User: The target is an Hpt domain-containing protein from Desulfomicrobium.

Target sequence: MNKIEHENFLIWDKETMLERFLGDEHLAKEILTYFLEDLPLRIEGLKKSLNAKDMASAALHAHSVRGAAANMGADILQHLAKEMEVACNNNDVDNLNRNIKSLEEAAQDFLKEISMHEN

Starting nanobody, numbered sequentially along the chain: EVQLVESGGGLVQTGGSLRLSCTASGSNIRFFNMGWYRQVPGTQYELVAGITVGGKTDYEDSVKGRFTISRDNAKNTLYLQMNSLKPEDTGMYYCAGTDFLYGERSWGQGTQVTVSS

Here is the predicted structure of the unmutated complex.
Amino acid sequence: MNKIEHENFLIWDKETMLERFLGDEHLAKEILTYFLEDLPLRIEGLKKSLNAKDMASAALHAHSVRGAAANMGADILQHLAKEMEVACNNNDVDNLNRNIKSLEEAAQDFLKEISMHEN
Amino acid sequence: EVQLVESGGGLVQTGGSLRLSCTASGSNIRFFNMGWYRQVPGTQYELVAGITVGGKTDYEDSVKGRFTISRDNAKNTLYLQMNSLKPEDTGMYYCAGTDFLYGERSWGQGTQVTVSS
Repeated sequence: MNKIEHENFLIWDKETMLERFLGDEHLAKEILTYFLEDLPLRIEGLKKSLNAKDMASAALHAHSVRGAAANMGADILQHLAKEMEVACNNNDVDNLNRNIKSLEEAAQDFLKEISMHEN
Repeated sequence: EVQLVESGGGLVQTGGSLRLSCTASGSNIRFFNMGWYRQVPGTQYELVAGITVGGKTDYEDSVKGRFTISRDNAKNTLYLQMNSLKPEDTGMYYCAGTDFLYGERSWGQGTQVTVSS
């Protein structure tokens, strides 16, 4: 716990992402493109589940985003998705609105970060 | 979400061939680890052949050299070419895929393969 709080969280840890794909940059780029296209849909699915008060589905969406973010080296997004998953599992309604806004912001920051590296 | 529909099963004589197809919709199987599974009634599912996102193939020992897994990403279709069929190959064959990024698994409804003596 304390180590995580003292380390710099990255919007995108490209090196960690490439290690997961054994240095295959073509495959990594294809999967990254897939993630960028699908991530907004996953966030919308999470929001719809929250609006329907379906906390089990919301937690599954958050869990999926957390795992995908870890694979793509999106450290900030990963941690916020974990916080969202926990809030869903605890049915913590007051924190759900704050967590979903933070998660959406982190997703946008990740999209911007990737877009800037493509230049 | 991906929807998987198998076809190509049927009745065939020992030594014969069949080609199974699995057509996908909803998502591109390019981003899936795909496989063919089979079940003989009263048994567990067994992986027959798999193909990863990176293109690496793997086969159950009993089908090596007789079966070939492949895919056509443009047609969003997975194939299993089954040659030199034996009665022990009889079973229900299922297409399955695991989304590489999210780990979500999808199954088809299955297609029956029956190999007569």

Reply: All structures and binding effects here are computational predictions, not experimental measurements.

User: Is the nanobody's Tyr102Glu variant predicted to bind worse than the starting design, our baseline?

Reply: Yes, it is predicted to be worse. The mutation replaces an aromatic ring in CDR3 with a negative charge. Neither design has a reliable placement on the target, so contacts cannot explain the loss.

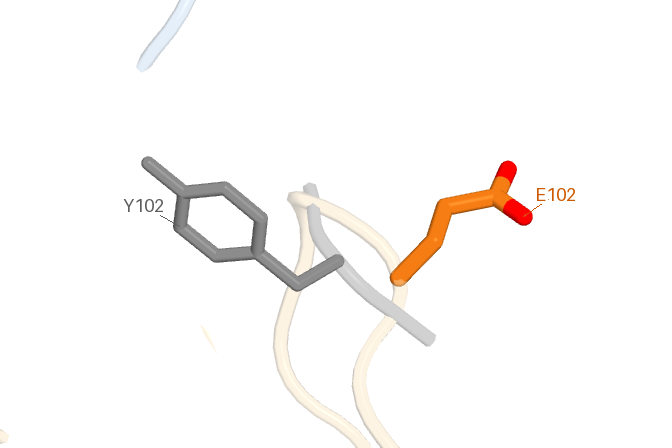
Tyr102Glu, with the old binder laid onto the new pose; close-ups show old side chains gray, new ones orange and target residues blue, though none is near enough to draw here. These views use one predicted model apiece and draw its polar contacts as dashes; the description keeps to bonds found in a majority of the models.

User: What does Leu101Phe + Glu104Asp do to predicted affinity?

Reply: It lowers it. In CDR3, a branched side chain becomes aromatic and an acidic one shortens. The binding mode remains uncertain, and neither mutation can be blamed individually.

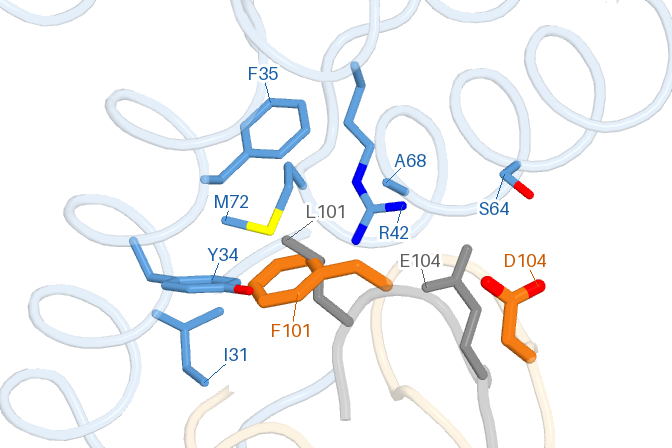
Leu101Phe + Glu104Asp, with target residues including Ile31, Phe35 and Arg42.

User: Is Phe31Lys + Leu101Met expected to bind more tightly than the baseline?

Reply: No, predicted binding is weaker. CDR1 trades a hydrophobic ring for a positive charge, while CDR3 gains a more flexible side chain. There are no dependable contacts to show which matters.

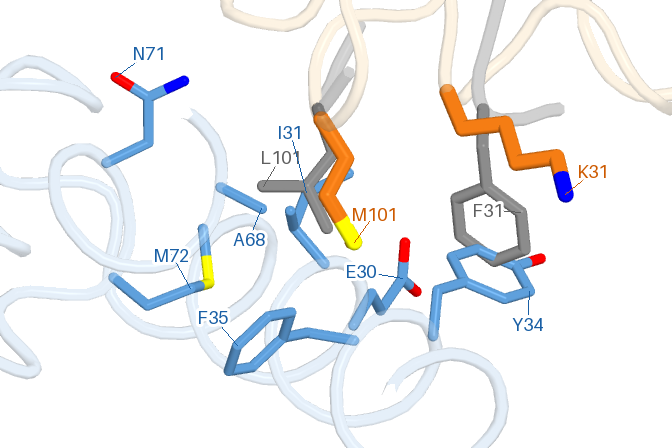
Phe31Lys + Leu101Met, with target residues including Glu30, Ile31 and Tyr34.

User: Is Asp99Tyr likely to gain or lose affinity?

Reply: Likely neither; predicted affinity holds about steady. This CDR3 position goes from small and acidic to large and aromatic, but the model cannot place either version with confidence. The baseline keeps Asp99.

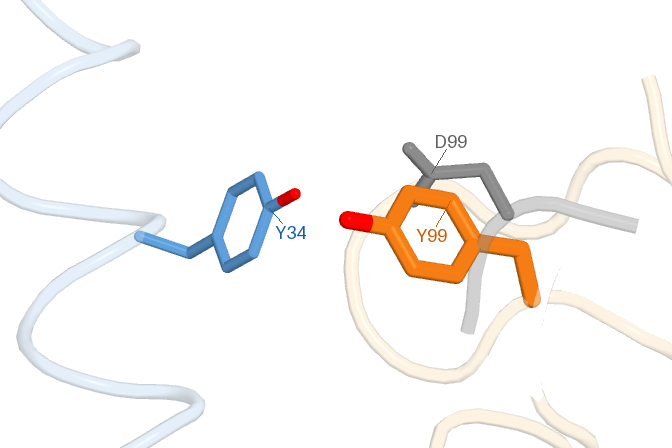
Asp99Tyr, with the target's Tyr34.

User: Does Phe100Ile + Leu101Tyr + Tyr102Leu come out worse than the baseline in the predictions?

Reply: Yes, it does. This stretch of CDR3 stays largely hydrophobic, but its aromatic, aliphatic, aromatic pattern is reversed. Side-chain shape may therefore matter here, although no trustworthy pose supports that inference.

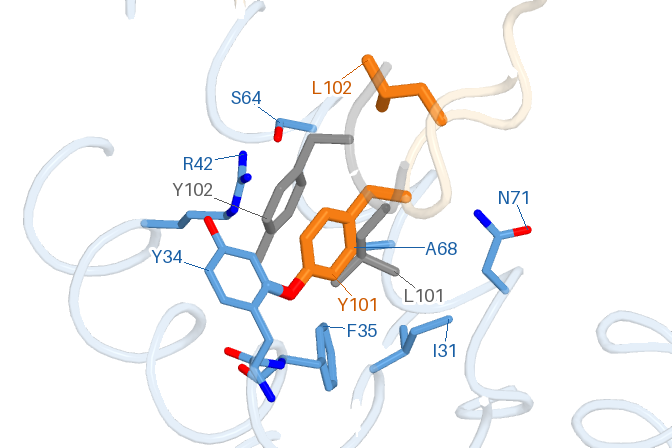
Leu101Tyr + Tyr102Leu from this trial, with target residues including Tyr34, Phe35 and Ala68.

User: How does Gly103Asp + Glu104Asp affect computed affinity?

Reply: Not meaningfully; it holds steady. CDR3 loses a flexible glycine, gains a negative charge and has its existing acid shortened. The docking is still unresolved, and the pair is not kept.

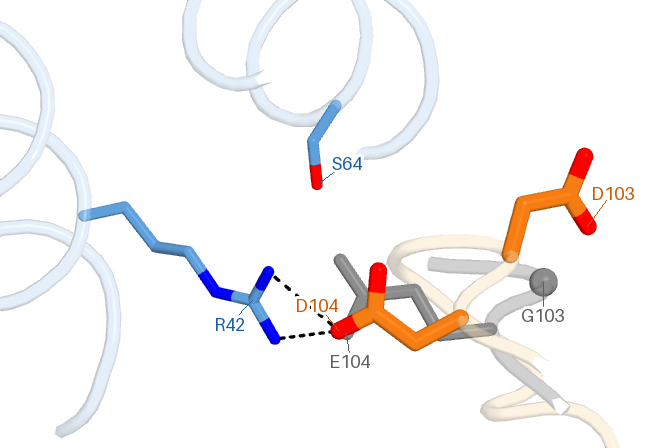
Gly103Asp + Glu104Asp, with the target's Arg42 and Ser64.

User: Does Phe31Met + Glu104Tyr bind more tightly in the model?

Reply: No, modelled binding is weaker. CDR1 loses a ring, and CDR3 gains one at the expense of a negative charge. With no settled pose before or after, the cause is unclear.

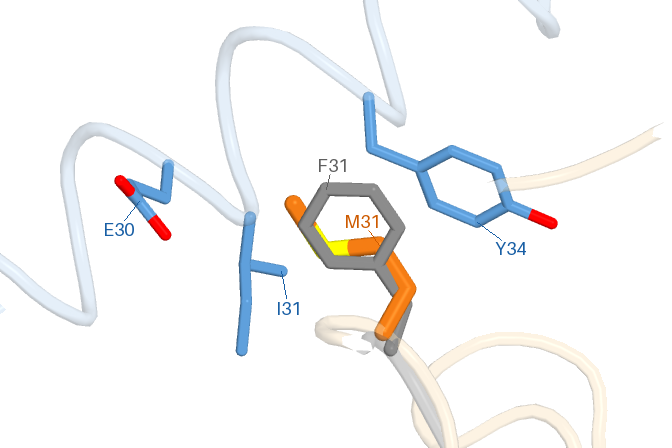
Phe31Met from this trial, with the target's Glu30, Ile31 and Tyr34.

User: Should we expect Asp99Val to gain or lose affinity?

Reply: It is predicted to lose affinity, though there are no reliable contacts to say why. Valine and tyrosine both remove this CDR3 charge and neither helps the starting design, so removing it is apparently not enough in that setting.

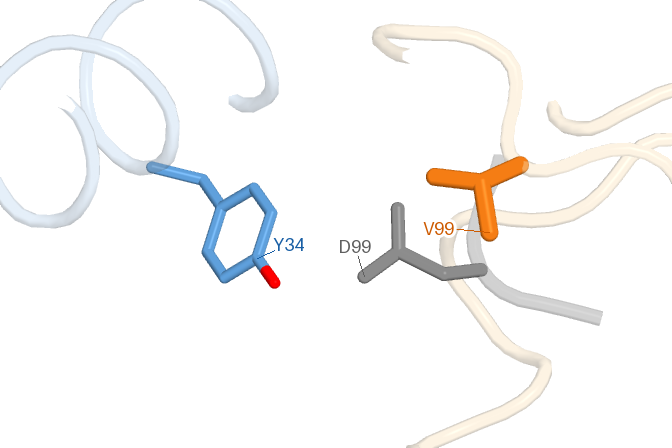
Asp99Val, with the target's Tyr34.

User: Is Gly54Met + Phe100Tyr + Glu104Asp predicted to be a worse binder than the baseline?

Reply: No, it is predicted to be better, and it becomes the baseline. The nanobody now has a defined position on the target. Its Met54 in CDR2 rests against the target's Phe21 and Leu22, and its Tyr100 in CDR3 also meets Phe21. Its Asp104 forms a salt bridge with the target's Arg42.

Methionine offers hydrophobic surface that glycine lacks, which plausibly suits that nonpolar patch. Still, no single mutation can take the credit, and Glu104Asp brought no gain with its earlier partners.

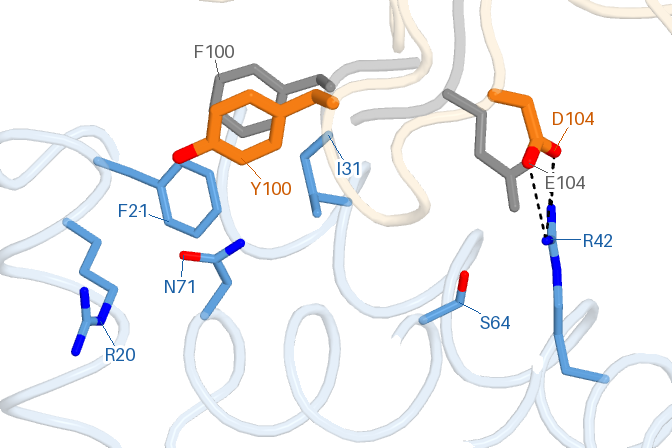
Phe100Tyr + Glu104Asp from this trial, with target residues including Phe21, Ile31 and Arg42.

User: What is the predicted effect of Phe31Pro + Tyr102Phe on affinity?

Reply: It raises it, and both mutations join the baseline. In CDR1, the binder's Phe31 lay against the target's Glu30, Ile31 and Tyr34; the smaller proline keeps only Tyr34. In CDR3, Phe102 retains the tyrosine's contacts with the target's Tyr34, Asp38, Arg42, Ser64 and Ala68, including a backbone hydrogen bond to Ser64, and adds Phe35.

Elsewhere, the binder's Arg30 reaches the target's Glu30, its Asp99 pairs with Arg42, and its Leu101 touches Asn71. Proline may stiffen CDR1, and losing the hydroxyl may let the ring at 102 settle into a hydrophobic spot, but the trial does not separate these effects.

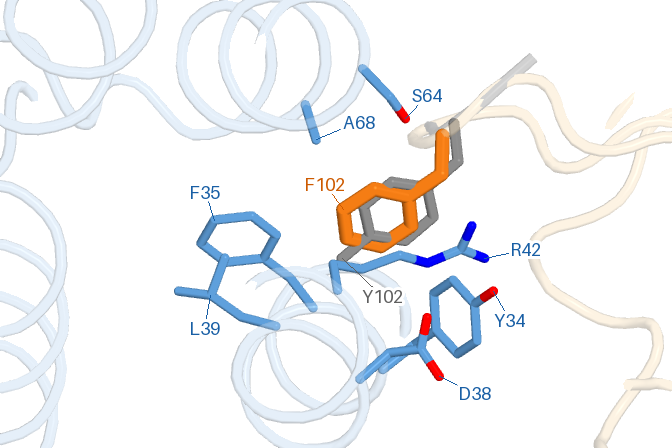
Tyr102Phe from this trial, with target residues including Phe35, Asp38, Arg42 and Ser64.

User: Is Thr98Val predicted to bind more tightly than this baseline?

Reply: No, predicted binding is weaker. Neither residue at this CDR3 position makes lasting contact with the target, so the interface does not explain it. Valine is about the same size but lacks threonine's hydroxyl, which might help support the loop.

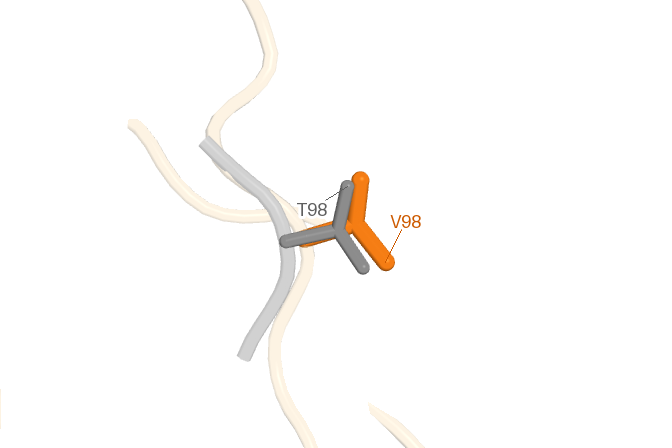
Thr98Val, with no target residue close enough to draw.

User: Is Tyr100Phe + Leu101Arg + Asp104Asn likely to gain or lose affinity?

Reply: It is likely to lose a great deal, and the model no longer finds a convincing pose. In the baseline's CDR3, Tyr100 meets the target's Phe21, Leu101 nestles among Ile31, Tyr34, Phe35, Ala68 and Asn71, and Asp104 pairs with Arg42. Arginine would put a charge into a mostly hydrophobic site, while asparagine cannot make the salt bridge. Either could be costly, and the lost hydroxyl at 100 may contribute too.

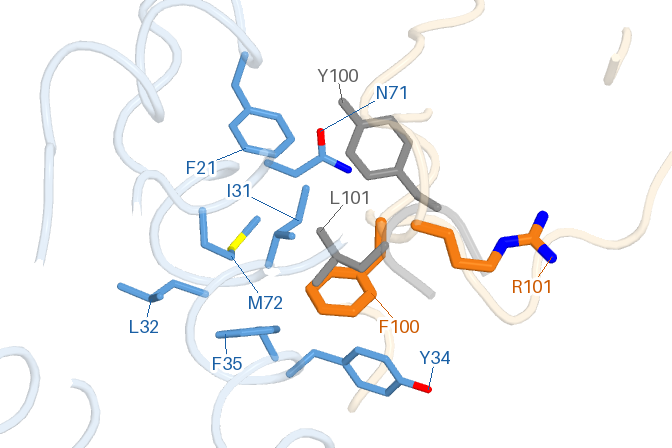
Tyr100Phe + Leu101Arg from this trial, with target residues including Phe21, Ile31, Phe35 and Met72.

User: Is Asn28Thr + Val53Ile + Leu101Phe expected to bind worse than the baseline?

Reply: Yes, far worse in the prediction, with the pose becoming uncertain. The binder's Asn28 in CDR1 had no persistent target contact, and Val53 in CDR2 only grazed the target's Leu27. Leu101 was much more involved, so a rigid ring fitting poorly in its place is a reasonable suspicion. Every replacement of that leucine has accompanied a predicted loss, though always alongside other mutations.

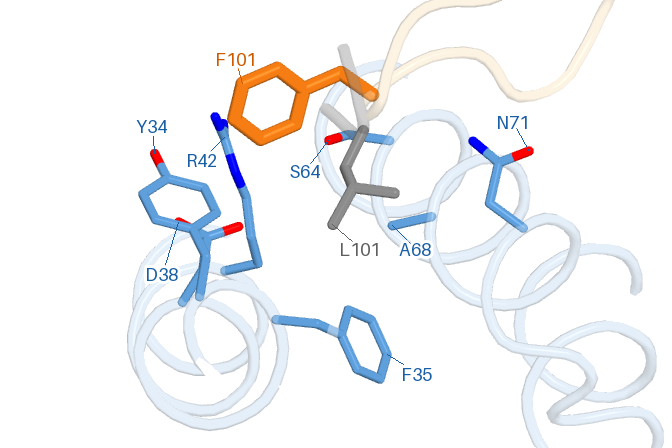
Leu101Phe from this trial, with target residues including Tyr34, Phe35, Ala68 and Asn71.

User: What does Ser27Arg + Val53Asn do to modelled affinity?

Reply: It lowers it sharply, and the placement becomes unreliable. The binder's Ser27 in CDR1 did not consistently touch the target, and Val53 in CDR2 just brushed the target's Leu27. Such sparse contacts do not account for so large a drop. A bulky charge in one loop or a polar group in the other might disturb their shapes.

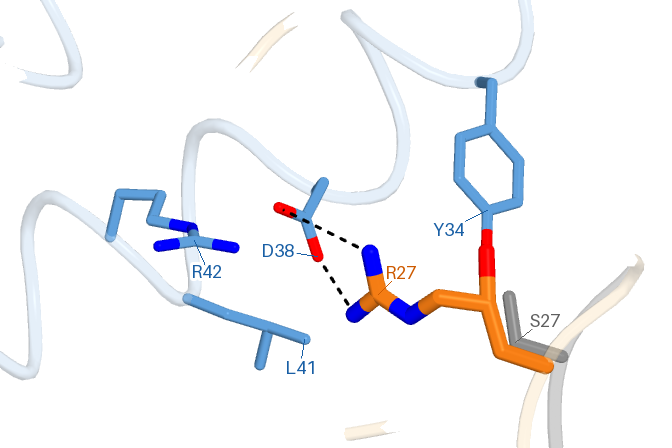
Ser27Arg from this trial, with the target's Tyr34, Asp38, Leu41 and Arg42.

User: Do the predictions have Phe32Met + Asp104Glu binding more tightly?

Reply: No, they have it binding more weakly, without a dependable pose. The binder's Phe32 in CDR1 only skimmed the target's Tyr34, while Asp104 in CDR3 held the salt bridge to Arg42. Glutamate keeps the charge but reaches farther, so it may suit that pairing less well. Losing the ring at 32 could equally be responsible.

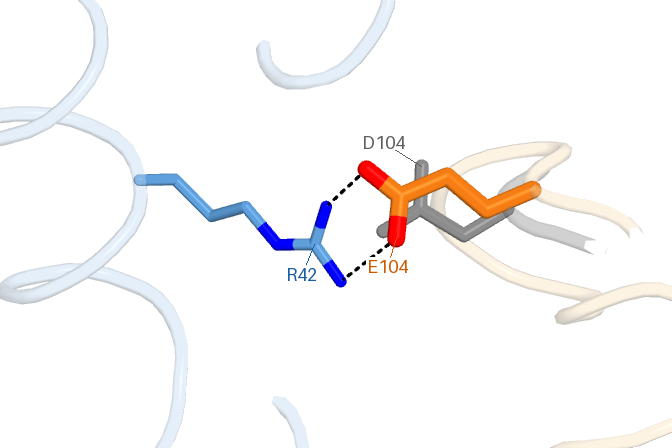
Asp104Glu from this trial, with the target's Arg42.

User: On the current baseline, is Asp99Tyr likely to gain or lose affinity?

Reply: It is likely to gain a great deal, and it becomes the baseline. The binder's Asp99 touched and hydrogen-bonded to the target's Tyr34 and formed a salt bridge with Arg42, but it also sat close to the negatively charged Asp38. Tyr99 gives up those partners and instead lies against Asp38 and hydrogen-bonds to it. Turning a repulsion into an attraction probably outweighs the lost salt bridge, especially as the binder's Asp104 still pairs with Arg42.

Other binder residues adjust. Arg30 shifts its packing from the target's Glu30 to Tyr34, Tyr100 gains Ile31, Leu101 trades Asn71 for Met72, and Phe102 leaves Tyr34. The same mutation made no real difference in the starting design, which suggests its benefit depends on the mutations adopted since.

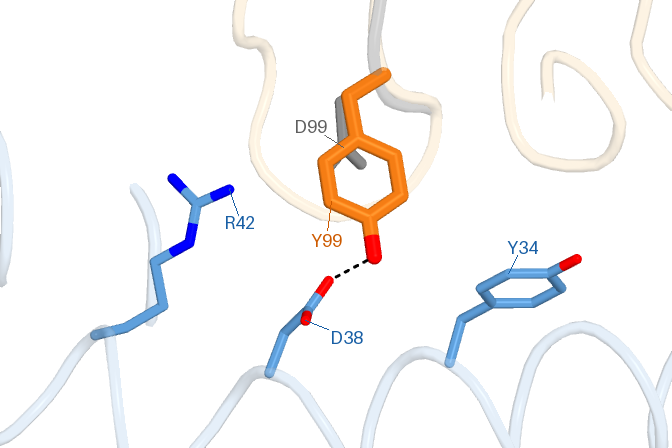
Asp99Tyr, with the target's Tyr34, Asp38 and Arg42.

User: Which design is best overall?

Reply: The one carrying Phe31Pro + Gly54Met + Asp99Tyr + Phe100Tyr + Tyr102Phe + Glu104Asp. It is predicted to bind far better than the start, with moderate confidence in its interface.

Its sequence is: EVQLVESGGGLVQTGGSLRLSCTASGSNIRPFNMGWYRQVPGTQYELVAGITVMGKTDYEDSVKGRFTISRDNAKNTLYLQMNSLKPEDTGMYYCAGTYYLFGDRSWGQGTQVTVSS

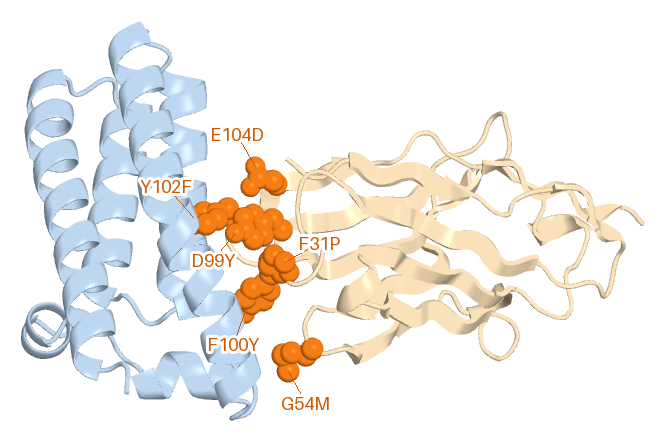
The whole final complex, with the target pale blue, the binder pale orange and side chains that differ from the start as orange spheres.

User: What does this target want from a binder?

Reply: The predictions favor hydrophobic cover for its mostly helical face, with polar partners for the charges there. CDR3 carries most of the interface. Leucine at binder position 101 fits among the target's Ile31, Tyr34, Phe35, Ala68 and Met72. Aromatic rings flank it: Tyr100 against the target's Phe21, Ile31 and Asn71, and Phe102 against Phe35, Asp38, Arg42, Ser64 and Ala68, with a backbone hydrogen bond to Ser64. Position 99 favors a neutral aromatic hydrogen-bond donor facing the target's Asp38, and 104 a short acid facing Arg42.

From CDR2, hydrophobic Met54 covers the target's Phe21, Leu22 and Leu27. From CDR1, compact Pro31 and long, positive Arg30 rest on the target's Tyr34, with Arg30 also forming a salt bridge to Glu30.

The predictions argue against an acid beside the target's Asp38 in this pose, glutamate at binder position 102, and valine in place of Thr98. More tentatively, since these mutations came in groups, they discourage replacing the binder's Leu101 or Val53, and neutralizing or lengthening its Asp104.